Side-chain swaps in a nanobody designed against a DUF2794 protein

The target is a DUF2794 domain-containing protein from Alphaproteobacteria.

Target sequence: MSQVSNPKKSRRPLYFTRSELGLILAAYSARVAAGEWRDYALDHLTGSAAFSIFRHTHETPVYVIEKQQRHHKERPQFILRDNKRVLCKATMVQDVINHFDKLPRLISG

Starting nanobody, numbered sequentially along the chain: QVQLVESGGGLVQAGGSLRLSCAASGLTGEVLDVGWFRQAPGKEREFVAAIFLGVIIVYADSVKGRFTISRDNSKNTQYLQMNSLKPEDTAVYYCAARVLLPSGRLRTYLYWGQGTQVTVSS

Here is the predicted structure of the unmutated complex.
């Protein structure tokens, strides 16, 4: 519809850096070593990126770690949420991960 | 169609070594993660080792320092070097791979091999 009147997207998708993904996956991997291999998904959208953890493929995520940047000149913010609420917000991914490590044990599927 | 085929299992005496291989064929996307799991009779399948995103290596505590996971991307093959084997390592070993489709925002598929038997005798 507005394709002709919309000259270009104003922003690229937001990505986790390799360092950020490494930290997230190391924390995720600690739970895999406890006998659980859960699906995850990576989403890169305008203004946000998400690492979603599933009990089973095709279900609602159990936890989501998000990176959000409302404006390109702002520092990104990291958010841990479950399906009901925001559990933690921080400017560094490690602080979200530290909170994640305190959560109740994930149920093996 | 994606297939994972394990090889290199067998009978070995305690303290010995084995190297498992897992060759992938039919891949239609990027391999994000590779891993090894094992299942002893009457027990639940348990995680052994994985490489996530080609760079992050994780081991189960029971195998740290004795097992090494590696991957040869040019051959689409992953390996598990198992040293200092113990009778409690006896199990069917399964390889696994998580593959990202090139066109999908974030549809991954988890594939499993059929397994290879490892038996460690006293």
């Amino acid at each position: 519809m507005s394709q002709v009147s919309n000259p270009k997207k104003s922003r690229r998708p937001l990505y986790f850096t390799r360092s950020e993904l490494g930290l997230i996956l190391a924390a995720y991997s600690a739970r895999v070593a406890a006998g659980e291999w859960r699906d995850y998904a990576l989403d890169h959208l305008t203004g946000s990126a998400a690492f979603s953890i599933f009990r089973h493929t095709h279900e609602t995520p159990v936890y989501v770690i998000e990176k959000q940047q409302r404006h390109h000149k702002e520092r990104p913010q990291f958010i841990l949420r479950d399906n009901k609420r925001v559990l933690c917000k921080a400017t560094m991914v490690q602080d979200v991960i530290n909170h994640f490590d305190k959560l109740p044990r994930l149920i093996s599927g | 169609q994606v297939q994972l085929v394990e090889s290199g299992g067998g009978l070995v005496q305690a303290g010995g070594s084995l190297r498992l291989s897992c060759a992938a064929s039919g891949l239609t996307g990027e391999v994000l993660d590779v891993g090894w799991f094992r299942q002893a009779p009457g027990k639940e399948r348990e995680f052994v080792a994985a490489i996530f995103l080609g760079v992050i290596i994780v081991y189960a505590d029971s195998v740290k320092g004795r097992f090494t996971i590696s991957r040869d991307n040019s051959k689409n093959t992953q390996y598990l070097q198992m040293n200092s084997l113990k009778p409690e390592d006896t199990a069917v070993y399964y390889c696994a791979a998580r593959v990202l489709l090139p066109s999908g925002r974030l549809r991954t598929y988890l594939y499993w091999g059929q397994g290879t038997q490892v038996t460690v005798s006293s």

All structures and outcomes here are computed rather than measured, and each effect comes from comparing predicted interfaces.

The first design puts methionine in place of Phe52 in the nanobody's CDR2, and for binding to the target the swap is predicted to be neutral. Phenylalanine rests against the target's Leu25, Ser29, Trp37 and Tyr40. In a shifted pose, methionine touches Leu25 and Tyr28, while the binder's Leu106 reaches the target's His44. These new contacts may offset the lost ones. The starting design remains the running best.

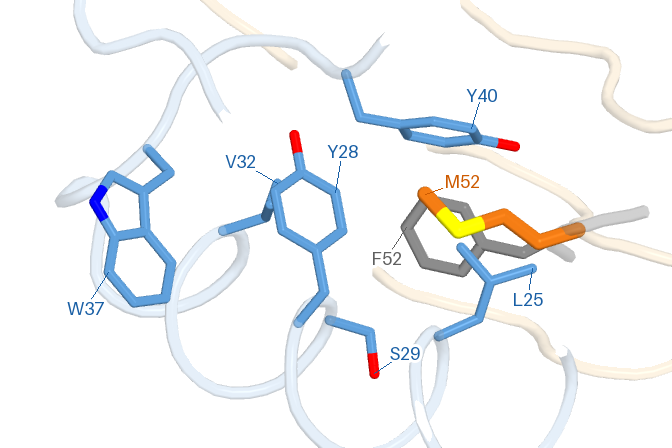
Methionine in place of Phe52 near the target's Leu25, Tyr28, Ser29, Trp37 and Tyr40, with the old side chain gray, the new one orange and target residues blue. Dashes in these pictures mark polar contacts in a single prediction; the text counts only contacts that most of the models share.

With isoleucine in place of Phe52, the predicted effect on binding is unfavorable. The model no longer places the nanobody with confidence. Isoleucine is hydrophobic, but its short, branched side chain probably cannot cover the patch that the ring spans.

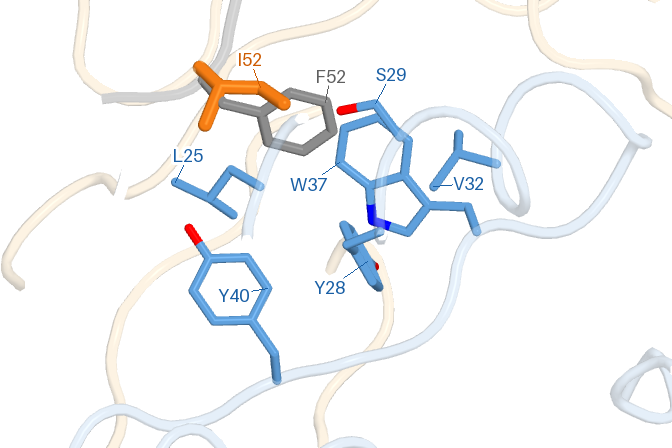
Isoleucine in place of Phe52, overlaid on the earlier pose near the target's Leu25, Ser29, Trp37 and Tyr40.

Proline in place of Phe52 amounts to a predicted setback, again without a reliable pose. Proline gives up the aromatic surface and constrains the backbone, and either change could unsettle CDR2.

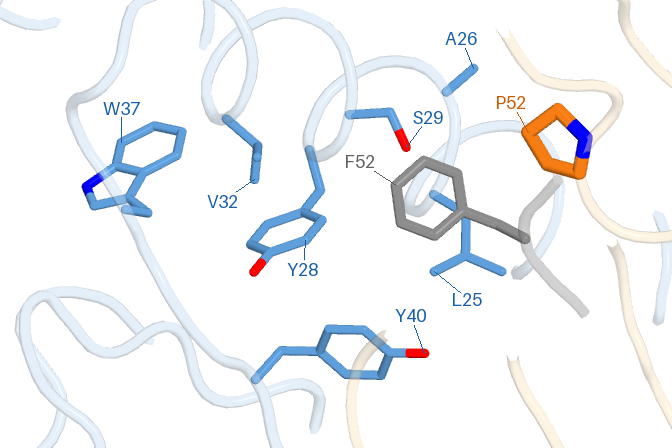
Proline in place of Phe52, near the target's Leu25, Ser29, Trp37 and Tyr40.

For binding, leucine in place of Asp33 in CDR1 is predicted to be detrimental. Aspartate lies against the target's Tyr40 and forms a hydrogen bond with it. A leucine side chain cannot make that bond, which may be why no dependable pose emerges.

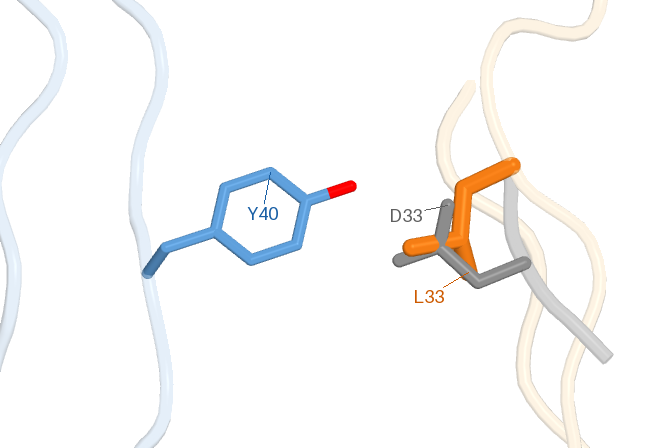
Leucine in place of Asp33, beside the target's Tyr40.

The computed effect of serine in place of Asp33 is also unfavorable, and the pose is again uncertain. Serine can form hydrogen bonds, but it is shorter and uncharged, so polarity alone seems insufficient opposite the target's Tyr40.

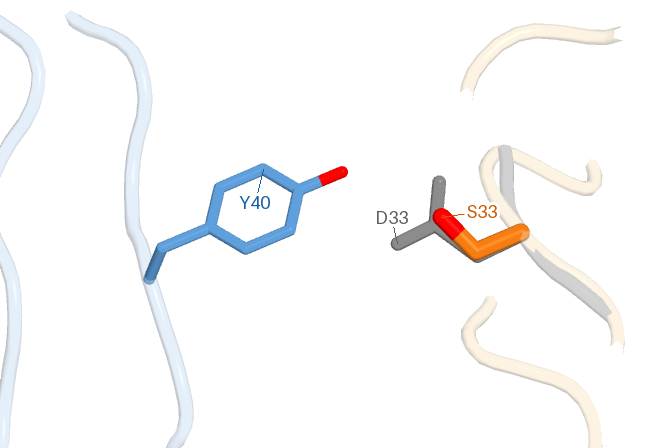
Serine in place of Asp33, overlaid on the earlier pose beside the target's Tyr40.

Tyrosine in place of Leu110 in CDR3 is a large predicted improvement. Leucine touches the target's Trp37, whereas tyrosine has no lasting contact with the target. Instead the pose shifts, and the binder's Phe37 and Phe52 also leave Trp37. In the framework, Glu44 gains a salt bridge to the target's Arg38, and Asp61 gains a hydrogen bond between its backbone and that of the target's Ala33. The binder's Arg98 trades a hydrogen bond to the backbone of Arg38 for one to the backbone of Tyr40. The benefit therefore seems indirect, arising from a different seating of the nanobody. This design becomes the running best.

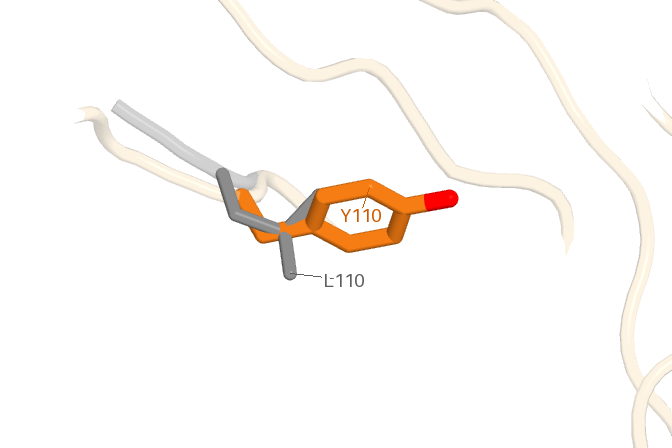
Tyrosine in place of Leu110, with the earlier binder overlaid on the new pose and no target residue close enough to draw.

On this background, lysine in place of Phe52 is predicted to be strongly detrimental to binding. The ring now sits against Leu25, Tyr28 and Ser29 on a target helix, and with lysine the model finds no convincing pose. A charged amine is probably costly to bury against this largely nonpolar surface.

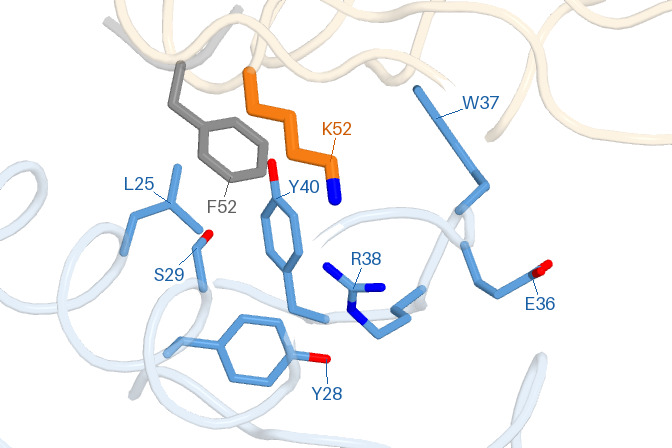
Lysine in place of Phe52, near the target's Leu25, Tyr28 and Ser29.

Serine in place of Leu106 in CDR3 has a favorable predicted effect. Leucine only grazes the target's Leu42, Asp43 and His44, while the backbone of serine forms a hydrogen bond with the backbone of Leu42. The smaller side chain plausibly lets the loop approach the edge of this target strand. Ser106 joins Tyr110 in the running best.

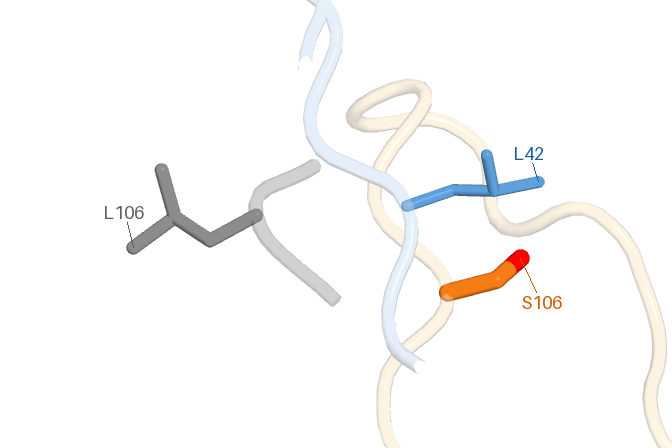
Serine in place of Leu106 beside the target's Leu42, with the earlier binder overlaid on the new pose.

Asparagine in place of Asp33 is a large computed setback. It keeps the hydrogen bond to the target's Tyr40 but loses the packing against that residue, a modest difference that hardly explains so large an effect. Since the two side chains have nearly the same shape, the missing negative charge is a likely cause.

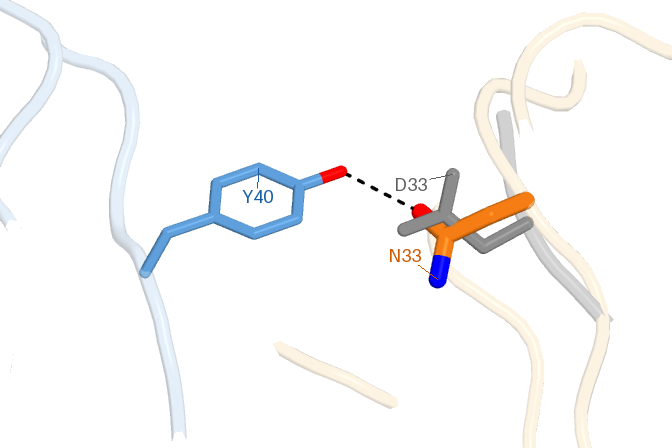
Asparagine in place of Asp33, beside the target's Tyr40.

For binding, leucine in place of Gly104 in CDR3 is expected to be detrimental. Glycine hydrogen-bonds through its backbone to the target's His44, and leucine exchanges that bond for contact with the target's Pro13. Glycine may permit a loop conformation or a close approach that the larger residue hinders.

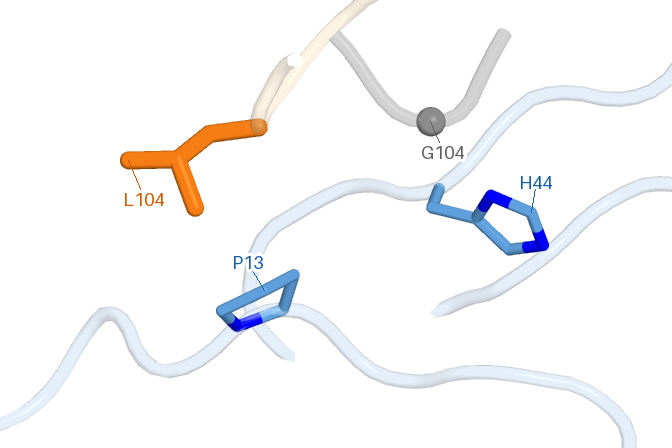
Leucine in place of Gly104 near the target's Pro13 and His44, with the earlier binder overlaid on the new pose.

The predicted effect of leucine in place of Phe52 is strongly unfavorable. Of the ring's three partners on the target, leucine keeps Leu25 and loses Tyr28 and Ser29. Hydrophobicity alone appears inadequate here. Reach may matter as well, since the longer methionine is the only substitute tolerated, although that comparison belongs to the starting design.

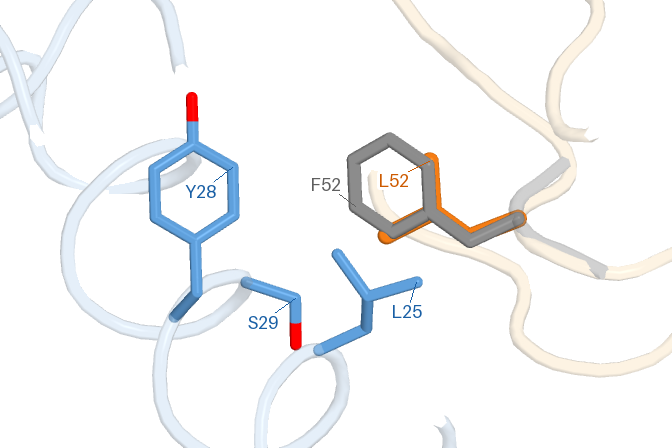
Leucine in place of Phe52, near the target's Leu25, Tyr28 and Ser29.

Threonine in place of Asp33 comes out as a predicted setback. Like asparagine, it retains the hydrogen bond to the target's Tyr40 and loses the packing. Every uncharged replacement tried here fares worse, with or without that bond, which suggests a need for the carboxylate itself.

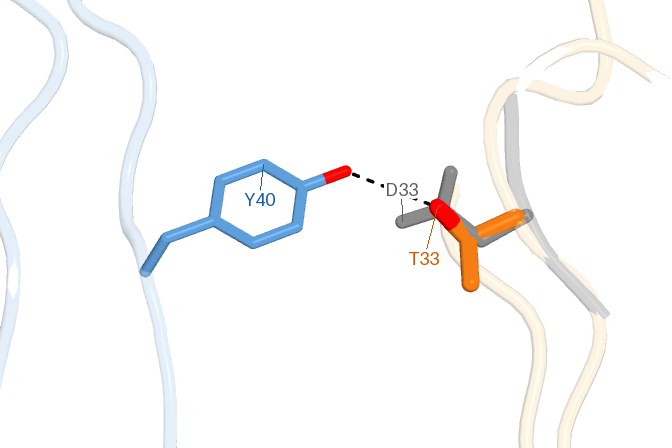
Threonine in place of Asp33, beside the target's Tyr40.

For binding, serine in place of Arg105 in CDR3 is predicted to be neutral. Arginine lies against the target's Asp43 and forms a salt bridge with it, whereas serine makes no persistent contact. The charge pair apparently contributes little, perhaps because water competes for both partners. The running best keeps Arg105.

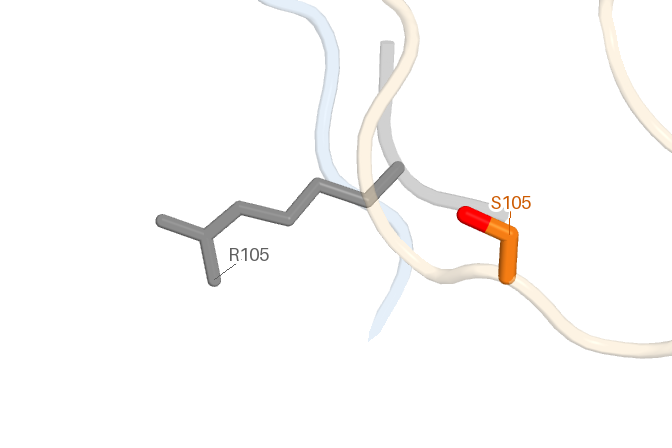
Serine in place of Arg105, with the earlier binder overlaid on the new pose and no target residue close enough to draw.

Glycine in place of Thr108 in CDR3 has a favorable computed effect. Threonine presses against the target's Asp39, while glycine only brushes Asp39 and Tyr40. Elsewhere, the binder's Val58 in CDR2 gains contact with the target's Val32. Removing the side chain may relieve crowding at the strand and let the rest of the nanobody settle closer. Gly108 is carried forward with Ser106 and Tyr110 in the running best.

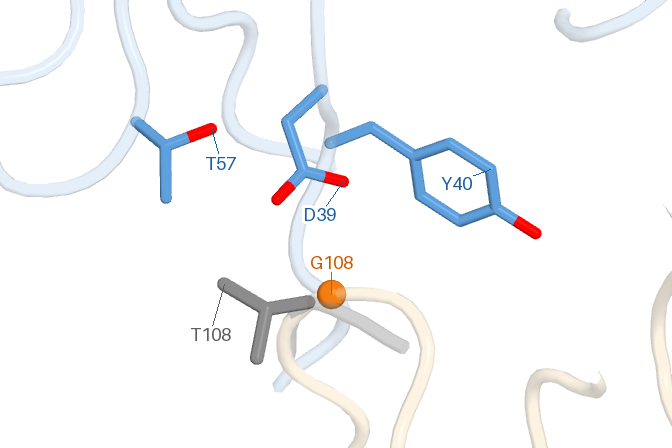
Glycine in place of Thr108, near the target's Asp39, Tyr40 and Thr57.

Glycine in place of Ser106 is a predicted setback. The backbone hydrogen bond to the target's Leu42 disappears, the position loses steady contact, and the nanobody adopts a different pose. Glycine has the atoms needed for that bond but may leave the loop too flexible to hold it. Serine thus seems to strike a balance between leucine's bulk and glycine's freedom.

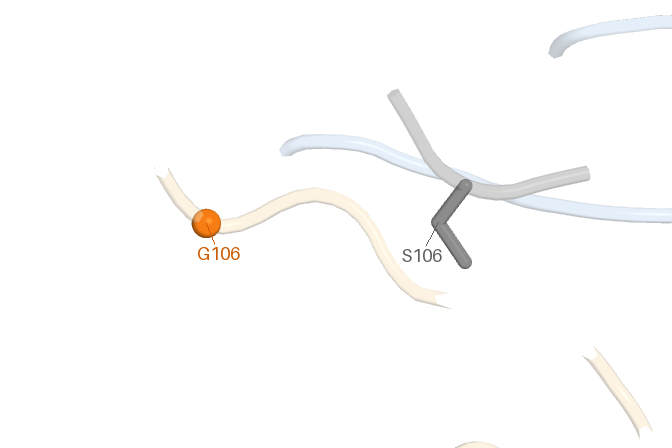
Glycine in place of Ser106, with the earlier binder overlaid on the new pose and no target residue close enough to draw.

For binding, tyrosine in place of Gly108 is modelled as detrimental. Where glycine makes only glancing contact, tyrosine packs against the target's Asp39 and Phe54, yet the added contact does not help. Both threonine and tyrosine fare worse than glycine, suggesting that this position needs clearance or backbone freedom.

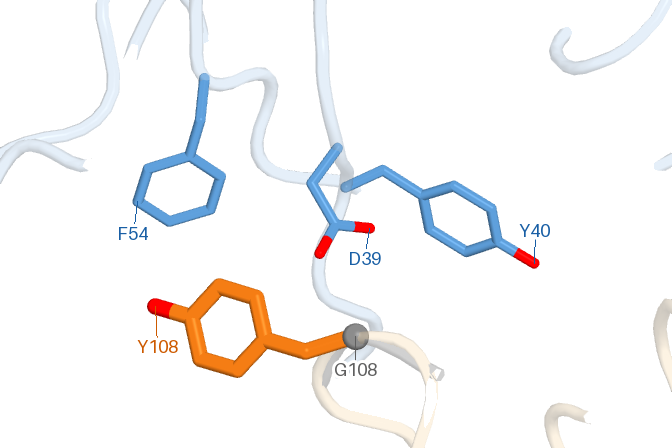
Tyrosine in place of Gly108, near the target's Asp39, Tyr40 and Phe54.

Leucine in place of Arg98 in CDR3 has a strongly unfavorable predicted effect. Arginine forms a salt bridge with the target's Asp39, lies against Tyr40, and hydrogen-bonds to both the backbone and the side chain of that tyrosine. Leucine preserves only the packing. As the pose shifts, the binder's Glu44 loses the target's Arg38, Phe52 loses Tyr28, and Phe47 moves from Val32 to Ser29. New contacts from the binder's Phe37 to the target's Val32 and Ala33 do not compensate. Arginine's polar network probably fixes the orientation of the whole nanobody.

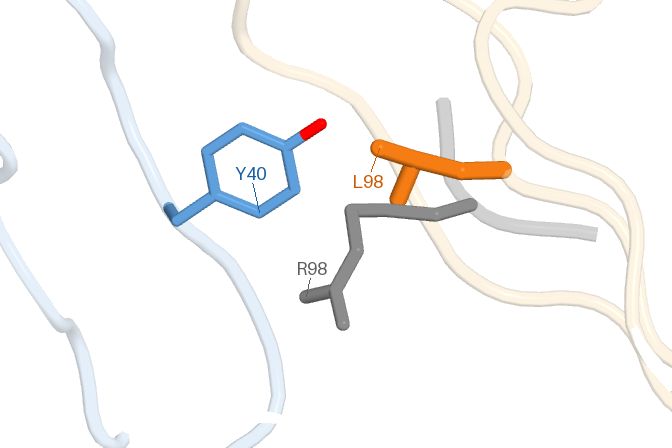
Leucine in place of Arg98 beside the target's Tyr40, with the earlier binder overlaid on the new pose.

The best design overall carries serine in place of Leu106, glycine in place of Thr108 and tyrosine in place of Leu110, all in CDR3. It is predicted to bind far better than the starting nanobody, and its interface is modelled with confidence.

Final sequence: QVQLVESGGGLVQAGGSLRLSCAASGLTGEVLDVGWFRQAPGKEREFVAAIFLGVIIVYADSVKGRFTISRDNSKNTQYLQMNSLKPEDTAVYYCAARVLLPSGRSRGYYYWGQGTQVTVSS

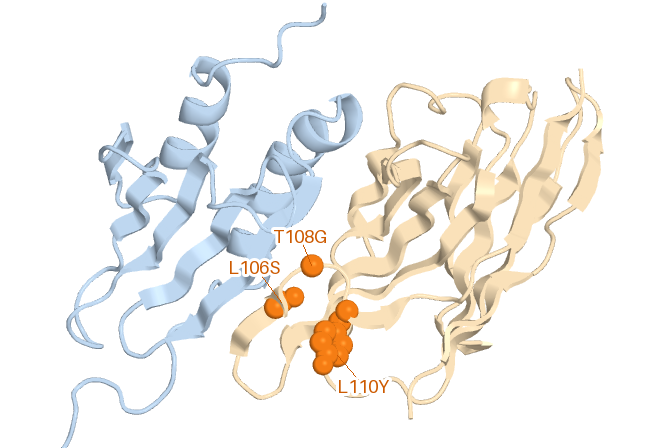
The final complex, with the target pale blue, the binder pale orange and the side chains that differ from the start as orange spheres.

The predictions favor a binder that covers the target's helical face with hydrophobic side chains and meets its strand with polar bonds. On the helix, phenylalanine is preferred at binder position 52, against Leu25, Tyr28 and Ser29. The binder's Phe47, Leu53, Ile56 and Val58 extend this coverage from the target's Leu21 to Ala33, and the framework residues Glu44 and Asp61 add polar links, although none of these is tested by a swap. At the strand, the models favor aspartate at binder position 33 for the target's Tyr40 and arginine at 98 for Asp39 and Tyr40. The salt bridge from the binder's Arg105 appears dispensable.

Further along CDR3, the predictions favor small residues: glycine at 104 and serine at 106, whose backbones bond to the target's His44 and Leu42, and glycine at 108. Tyrosine is preferred at 110, apparently for its effect on the pose. The changes they discourage are removing the charge at 33 or 98, placing a shorter or charged side chain at 52, adding bulk at 104, 106 or 108, and reducing 106 to glycine.